Design review of an antibody Fv against L-2,4-diaminobutyric acid acetyltransferase

The target is L-2,4-diaminobutyric acid acetyltransferase from Cafeteria roenbergensis, possibly just one domain of the protein.

Target sequence: MAIFRRAANPALAACARQASTAAPSLLRLNEVVDGVRFRTPTLEDARTMFEIVTSGSLDDNSAYAYMVFSTHFASTCIVAEEPESGAPLGFVMGYCPPTDPEAFFCWQVGVTEAARGRGVARRMMESLCKGLADTSGVKYLEATVTPDNEASRRLFAGFGRRAGCPVKVTEDHFPQAMFPPGHDAEGLFRVGPFEASDIGAHDSGRA

Starting Fv: VH: EVQLLESGGGLVQPGGSLRLSCAASGFLIRFERMSWVRQAPGKGLEWVSAIEPFEGNTYYADSVKGRFTISRDNSKNTLYLQMNSLRAEDTAVYYCAKARHKKNYLRFWGQGTLVTVSS VL: DIQMTQSPSSLSASVGDRVTITCRASQSIDDNLNWYQQKPGKAPKLLIYAASTLASGVPSRFSGSGSGTDFTLTISSLQPEDFATYYCQQDYSKIYTFGQGTKVEIK

The site combines a helical face carrying E44, R47, T48, E51 and I52, an acidic strand and loop running from E81 to P88, and the region around T112. Numbering is sequential along each chain, and Fv residues are marked VH or VL. All structures here are computed, so every binding effect is a prediction and none is a measurement. Each design is built on, and compared with, the best so far, called the working design.

With VH F31→L, predicted affinity falls below that of the starting Fv. In CDR-H1, the phenylalanine lies against the target's T48, E51, I52, P88 and T112, bridging the helix and neighboring loops. The leucine version cannot be placed reliably on the target. Leucine is hydrophobic too, but probably lacks the breadth to cover this patch.

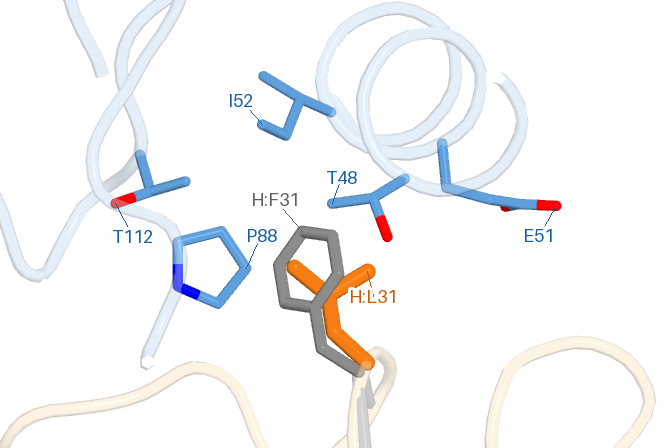
VH F31→L beside target T48, E51, I52, P88 and T112, with the old side chain gray, the new one orange and target residues blue. The close-ups each come from a single predicted structure, whose polar contacts are dashed; some don't hold up in repeat predictions, and the text doesn't count them.

When VH E32→L is introduced, predicted binding weakens sharply. This CDR-H1 glutamate only grazes the target's A87 and P88, and the variant has no dependable bound position. Such light contact does not explain so large a loss.

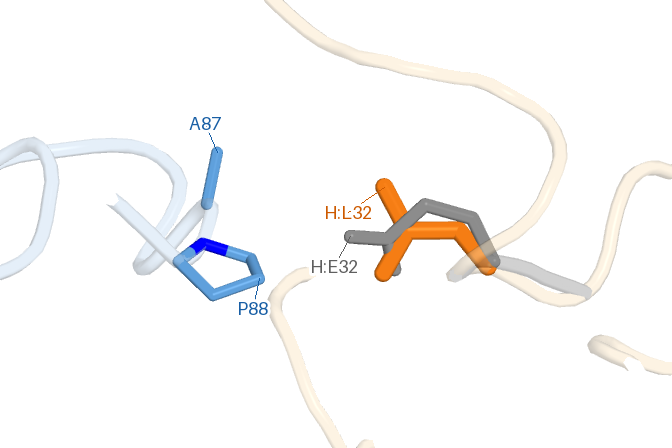
VH E32→L overlaid on the working design's pose, with target A87 and P88.

With VH R107→H and VH F108→L in place, the Fv is predicted to underperform the working design badly. In CDR-H3, the arginine forms a salt bridge with target E84, while the phenylalanine rests against E84 and S85. Histidine is shorter and mostly neutral, leucine offers less surface, and the binding mode becomes uncertain. Either replacement could be responsible.

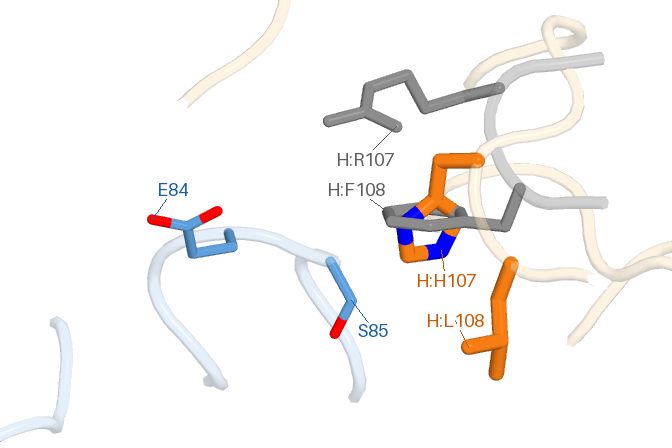
VH R107→H and VH F108→L with target E84 and S85.

In the presence of VH G26→L and VH E55→D, modeled binding appears greatly diminished. The CDR-H1 glycine just brushes target E82 and A87, and the CDR-H2 glutamate pairs with target R47. No trustworthy complex emerges. Aspartate may be too short for the salt bridge, or leucine may restrict a backbone that needs glycine's freedom; this design cannot separate the two.

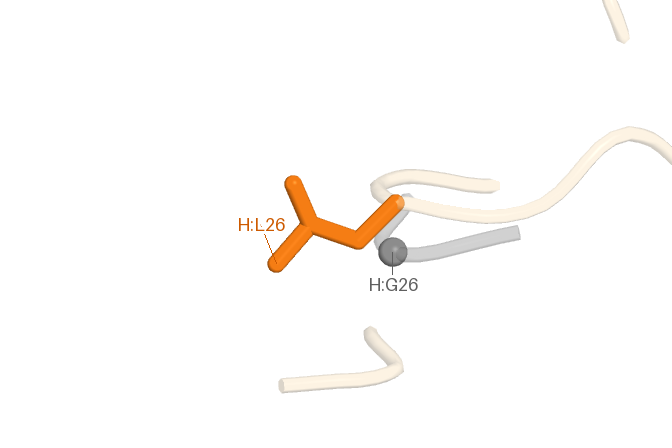
VH G26→L, with no target residue near enough to be drawn.

The prediction for VH R30→H with VH F108→D is a large loss. The CDR-H1 arginine makes only glancing contact with target E51, the phenylalanine lies along E84 and S85, and the variant's placement is unresolved. Removing a positive charge and adding a negative one plausibly suits this acidic site poorly, though neither replacement can be blamed alone.

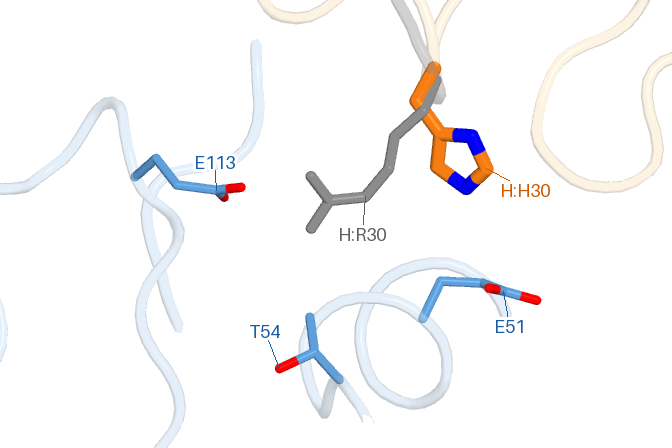
VH R30→H overlaid on the working design's pose, with target E51, T54 and E113.

Where VH F54→M is made, predicted affinity drops steeply. The CDR-H2 ring sits against target R47 and E51, whose long side chains offer a surface for a flat aromatic group. With methionine, no reliable pose is found, suggesting that a flexible hydrophobic chain cannot stand in for the ring.

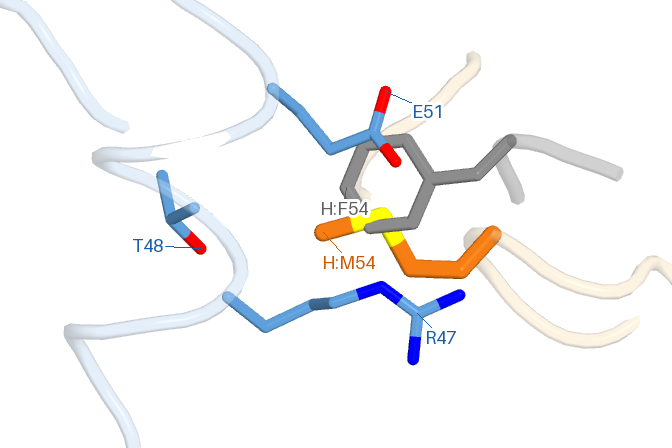
VH F54→M with target R47, T48 and E51.

For VH H101→S, computed affinity is far below the working design's. This CDR-H3 histidine hydrogen-bonds to target T48, nestles against G86 and P88, and makes a backbone-to-backbone hydrogen bond with S85. The serine variant has no settled position on the target. Serine can hydrogen-bond, but is probably too small to link the helix and the loop.

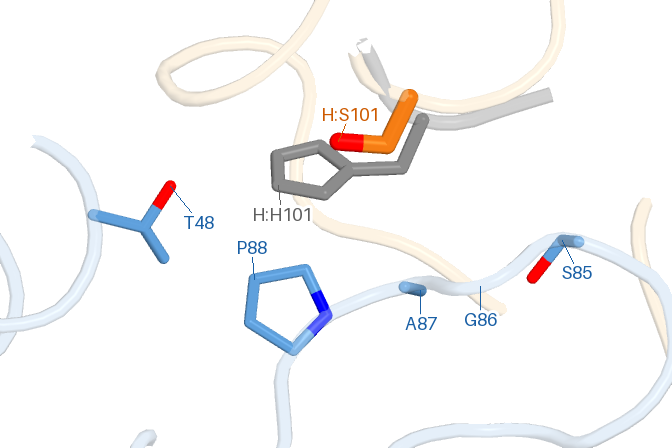
VH H101→S overlaid on the working design's pose, with target T48, S85, G86, A87 and P88.

When VH L28→S and VH F54→L are introduced together, predicted binding is much weaker. The CDR-H1 leucine leans on target T112, the phenylalanine covers R47 and E51, and the variant's docking is uncertain. Both replacements shrink a nonpolar surface. The result fits a need for a ring at VH 54, but the serine may also contribute.

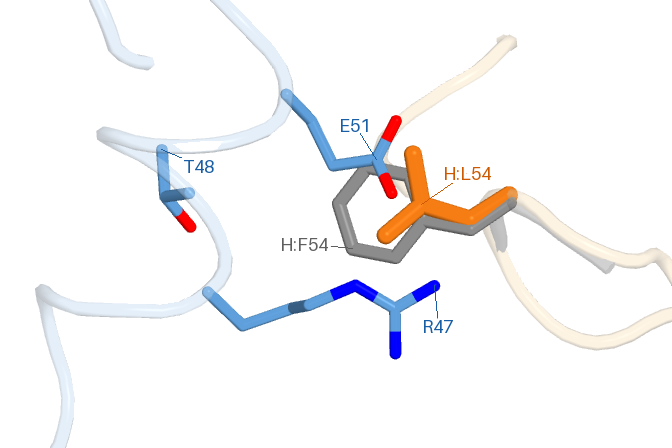
VH F54→L overlaid on the working design's pose, with target R47, T48 and E51.

With VH F108→W in place, the Fv is predicted to outperform the working design. Tryptophan lies against target E84 and S85 just as phenylalanine does, and elsewhere VH L28 gains contact with target A114. The larger ring may cover the loop more fully or seat the Fv slightly differently. This becomes the working design.

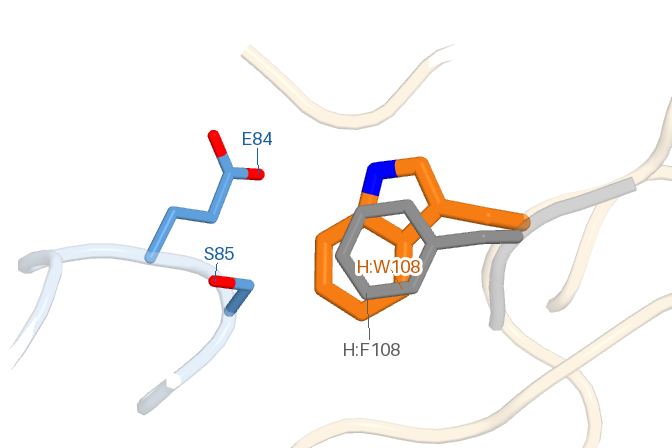
VH F108→W with target E84 and S85.

In the presence of VH F31→R, modeled binding appears severely reduced. In the working design, the ring contacts target T48, I52, P88 and T112; with arginine, the complex is poorly defined. Although acidic residues are nearby, this patch is largely nonpolar and probably a costly place to bury a charge. Taken with the leucine result, this suggests that both ring shape and hydrophobicity matter.

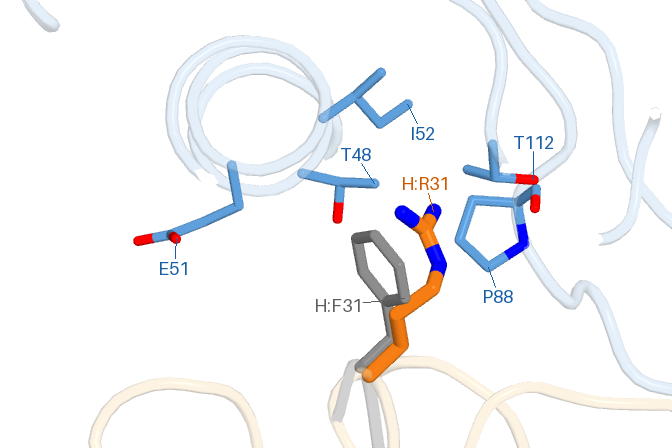
VH F31→R overlaid on the working design's pose, with target T48, E51, I52, P88 and T112.

The computed outcome for VH R100→I with VH H101→Q is a heavy loss. The CDR-H3 arginine forms a salt bridge with target E81, hydrogen-bonds to the backbone of P83 and E84, and lies along S85 and G86, while the histidine links that loop to T48. No credible pose remains. Isoleucine cannot make the arginine's polar contacts and glutamine lacks the histidine's ring, but their shares of the loss are unknown.

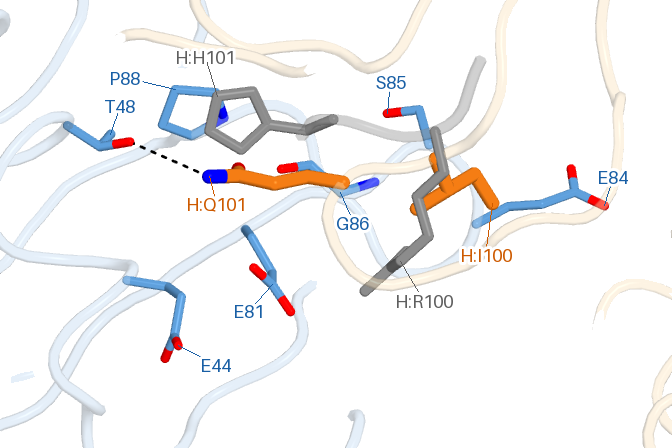
VH R100→I and VH H101→Q with target E44, T48, E81, E84, S85, G86 and P88.

Where VH F54→G is made, expected affinity plunges. Glycine removes the whole side chain that meets target R47 and E51, and the Fv can no longer be positioned with confidence. As with methionine and leucine, the likely problem is the missing aromatic face, here perhaps compounded by a looser loop.

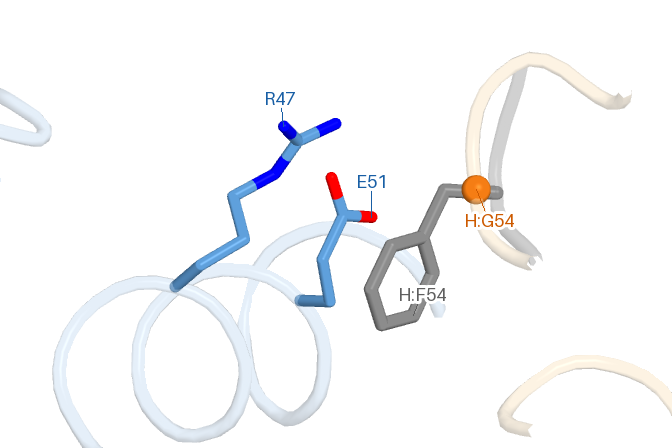
VH F54→G overlaid on the working design's pose, with target R47 and E51.

For VH R100→Q, predicted affinity is greatly diminished. The arginine sits close to target R37, a like charge, so a neutral residue could relieve some repulsion. However, the variant has no dependable binding mode. The salt bridge to E81 and the hydrogen bonds to the loop backbone apparently outweigh that repulsion.

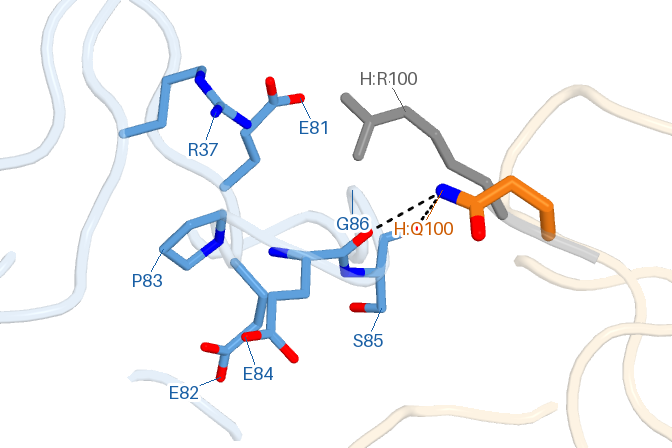
VH R100→Q with target R37, E81, E82, P83, E84, S85 and G86.

When VL Y92→G is introduced, predicted binding is essentially unchanged. Neither tyrosine nor glycine at this CDR-L3 position makes lasting contact with the target, which likely explains why so large a side chain can go. The working design keeps its tyrosine.

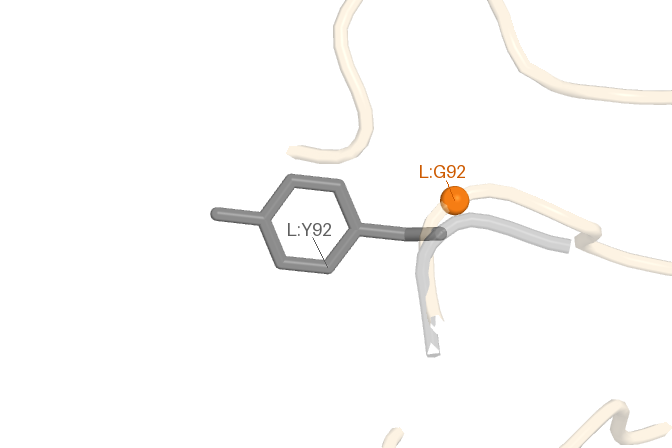
VL Y92→G, with no target residue near enough to be drawn.

With VH R107→A in place, the Fv is predicted to fall far short of the working design. Alanine cannot form the salt bridge with target E84, and the bound arrangement becomes unclear. Unlike the earlier histidine replacement, this one is made alone, and it points to a need for a long, positive side chain here.

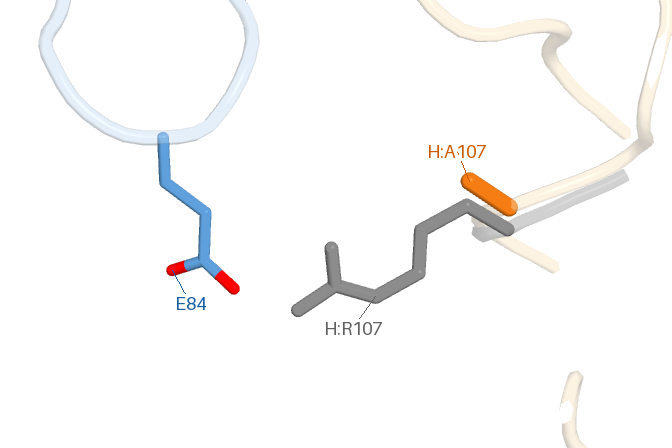
VH R107→A overlaid on the working design's pose, with target E84.

In the presence of VH F27→L and VH K102→N, modeled binding appears enhanced. At VH 27, both side chains merely skim target A87. The CDR-H3 lysine touches target E44, hydrogen-bonds to its backbone and forms a salt bridge with D45, but lies near the like charge of R39. Asparagine keeps only the backbone hydrogen bond, while VH H101 adds packing against T48. Relief from repulsion may outweigh the lost salt bridge, although neither replacement is tested alone. Both enter the working design.

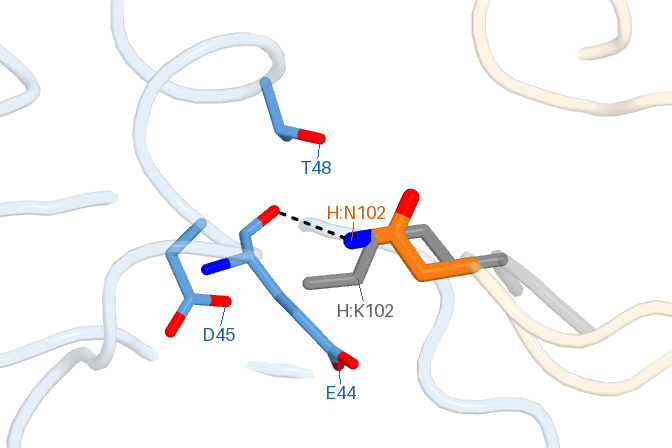
VH K102→N with target E44, D45 and T48.

The prediction for VH L27→Y is a gain. Tyrosine, like leucine, has only marginal contact with target A87, so the contacts do not explain the improvement. An effect on the shape of CDR-H1 is possible but unproven. The tyrosine is carried forward.

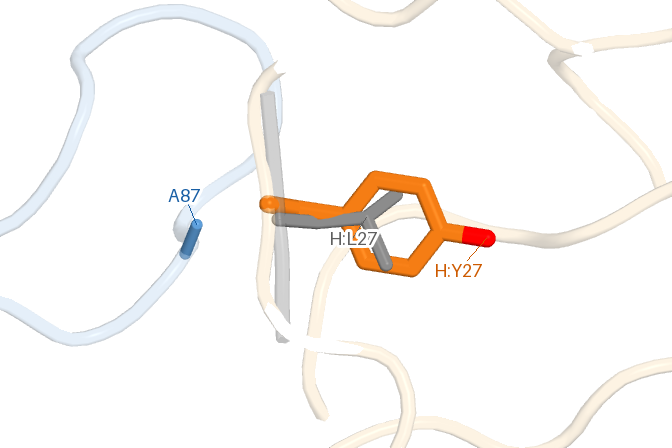
VH L27→Y with target A87.

The best design overall differs from the start by VH F27→Y, VH K102→N and VH F108→W. It is predicted to bind far better, with a confidently modeled interface. In that model, VH L28 rests against target A114, and VH R30 hydrogen-bonds to S55 and forms a salt bridge with E113.

Final Fv: VH: EVQLLESGGGLVQPGGSLRLSCAASGYLIRFERMSWVRQAPGKGLEWVSAIEPFEGNTYYADSVKGRFTISRDNSKNTLYLQMNSLRAEDTAVYYCAKARHNKNYLRWWGQGTLVTVSS VL: DIQMTQSPSSLSASVGDRVTITCRASQSIDDNLNWYQQKPGKAPKLLIYAASTLASGVPSRFSGSGSGTDFTLTISSLQPEDFATYYCQQDYSKIYTFGQGTKVEIK

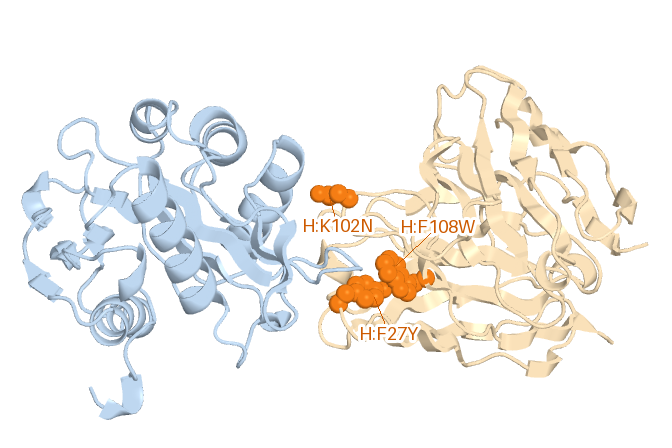
The whole final complex, with the target pale blue, the Fv pale orange and the side chains that differ from the start as orange spheres.

For this target, the predictions favor an interface carried by VH, with aromatic rings on the helical face and arginines on the acidic loop. They favor phenylalanine at VH 31 over target T48, I52, P88 and T112, and at VH 54 against R47 and E51. In CDR-H3, they favor arginine at VH 100 for E81 and the loop backbone, histidine at VH 101 between T48 and the loop, arginine at VH 107 for E84, and tryptophan at VH 108 along E84 and S85.

Tyrosine at VH 27 and glutamate at VH 32 are also favored, for reasons their contacts leave open. Asparagine at VH 102 is supported only as part of a pair, as is keeping VH G26, L28, R30 and E55. VL 92 appears tolerant. The predictions argue against trading the interface rings for aliphatic or small residues, placing arginine at VH 31, or removing the positive charge at VH 100 or VH 107.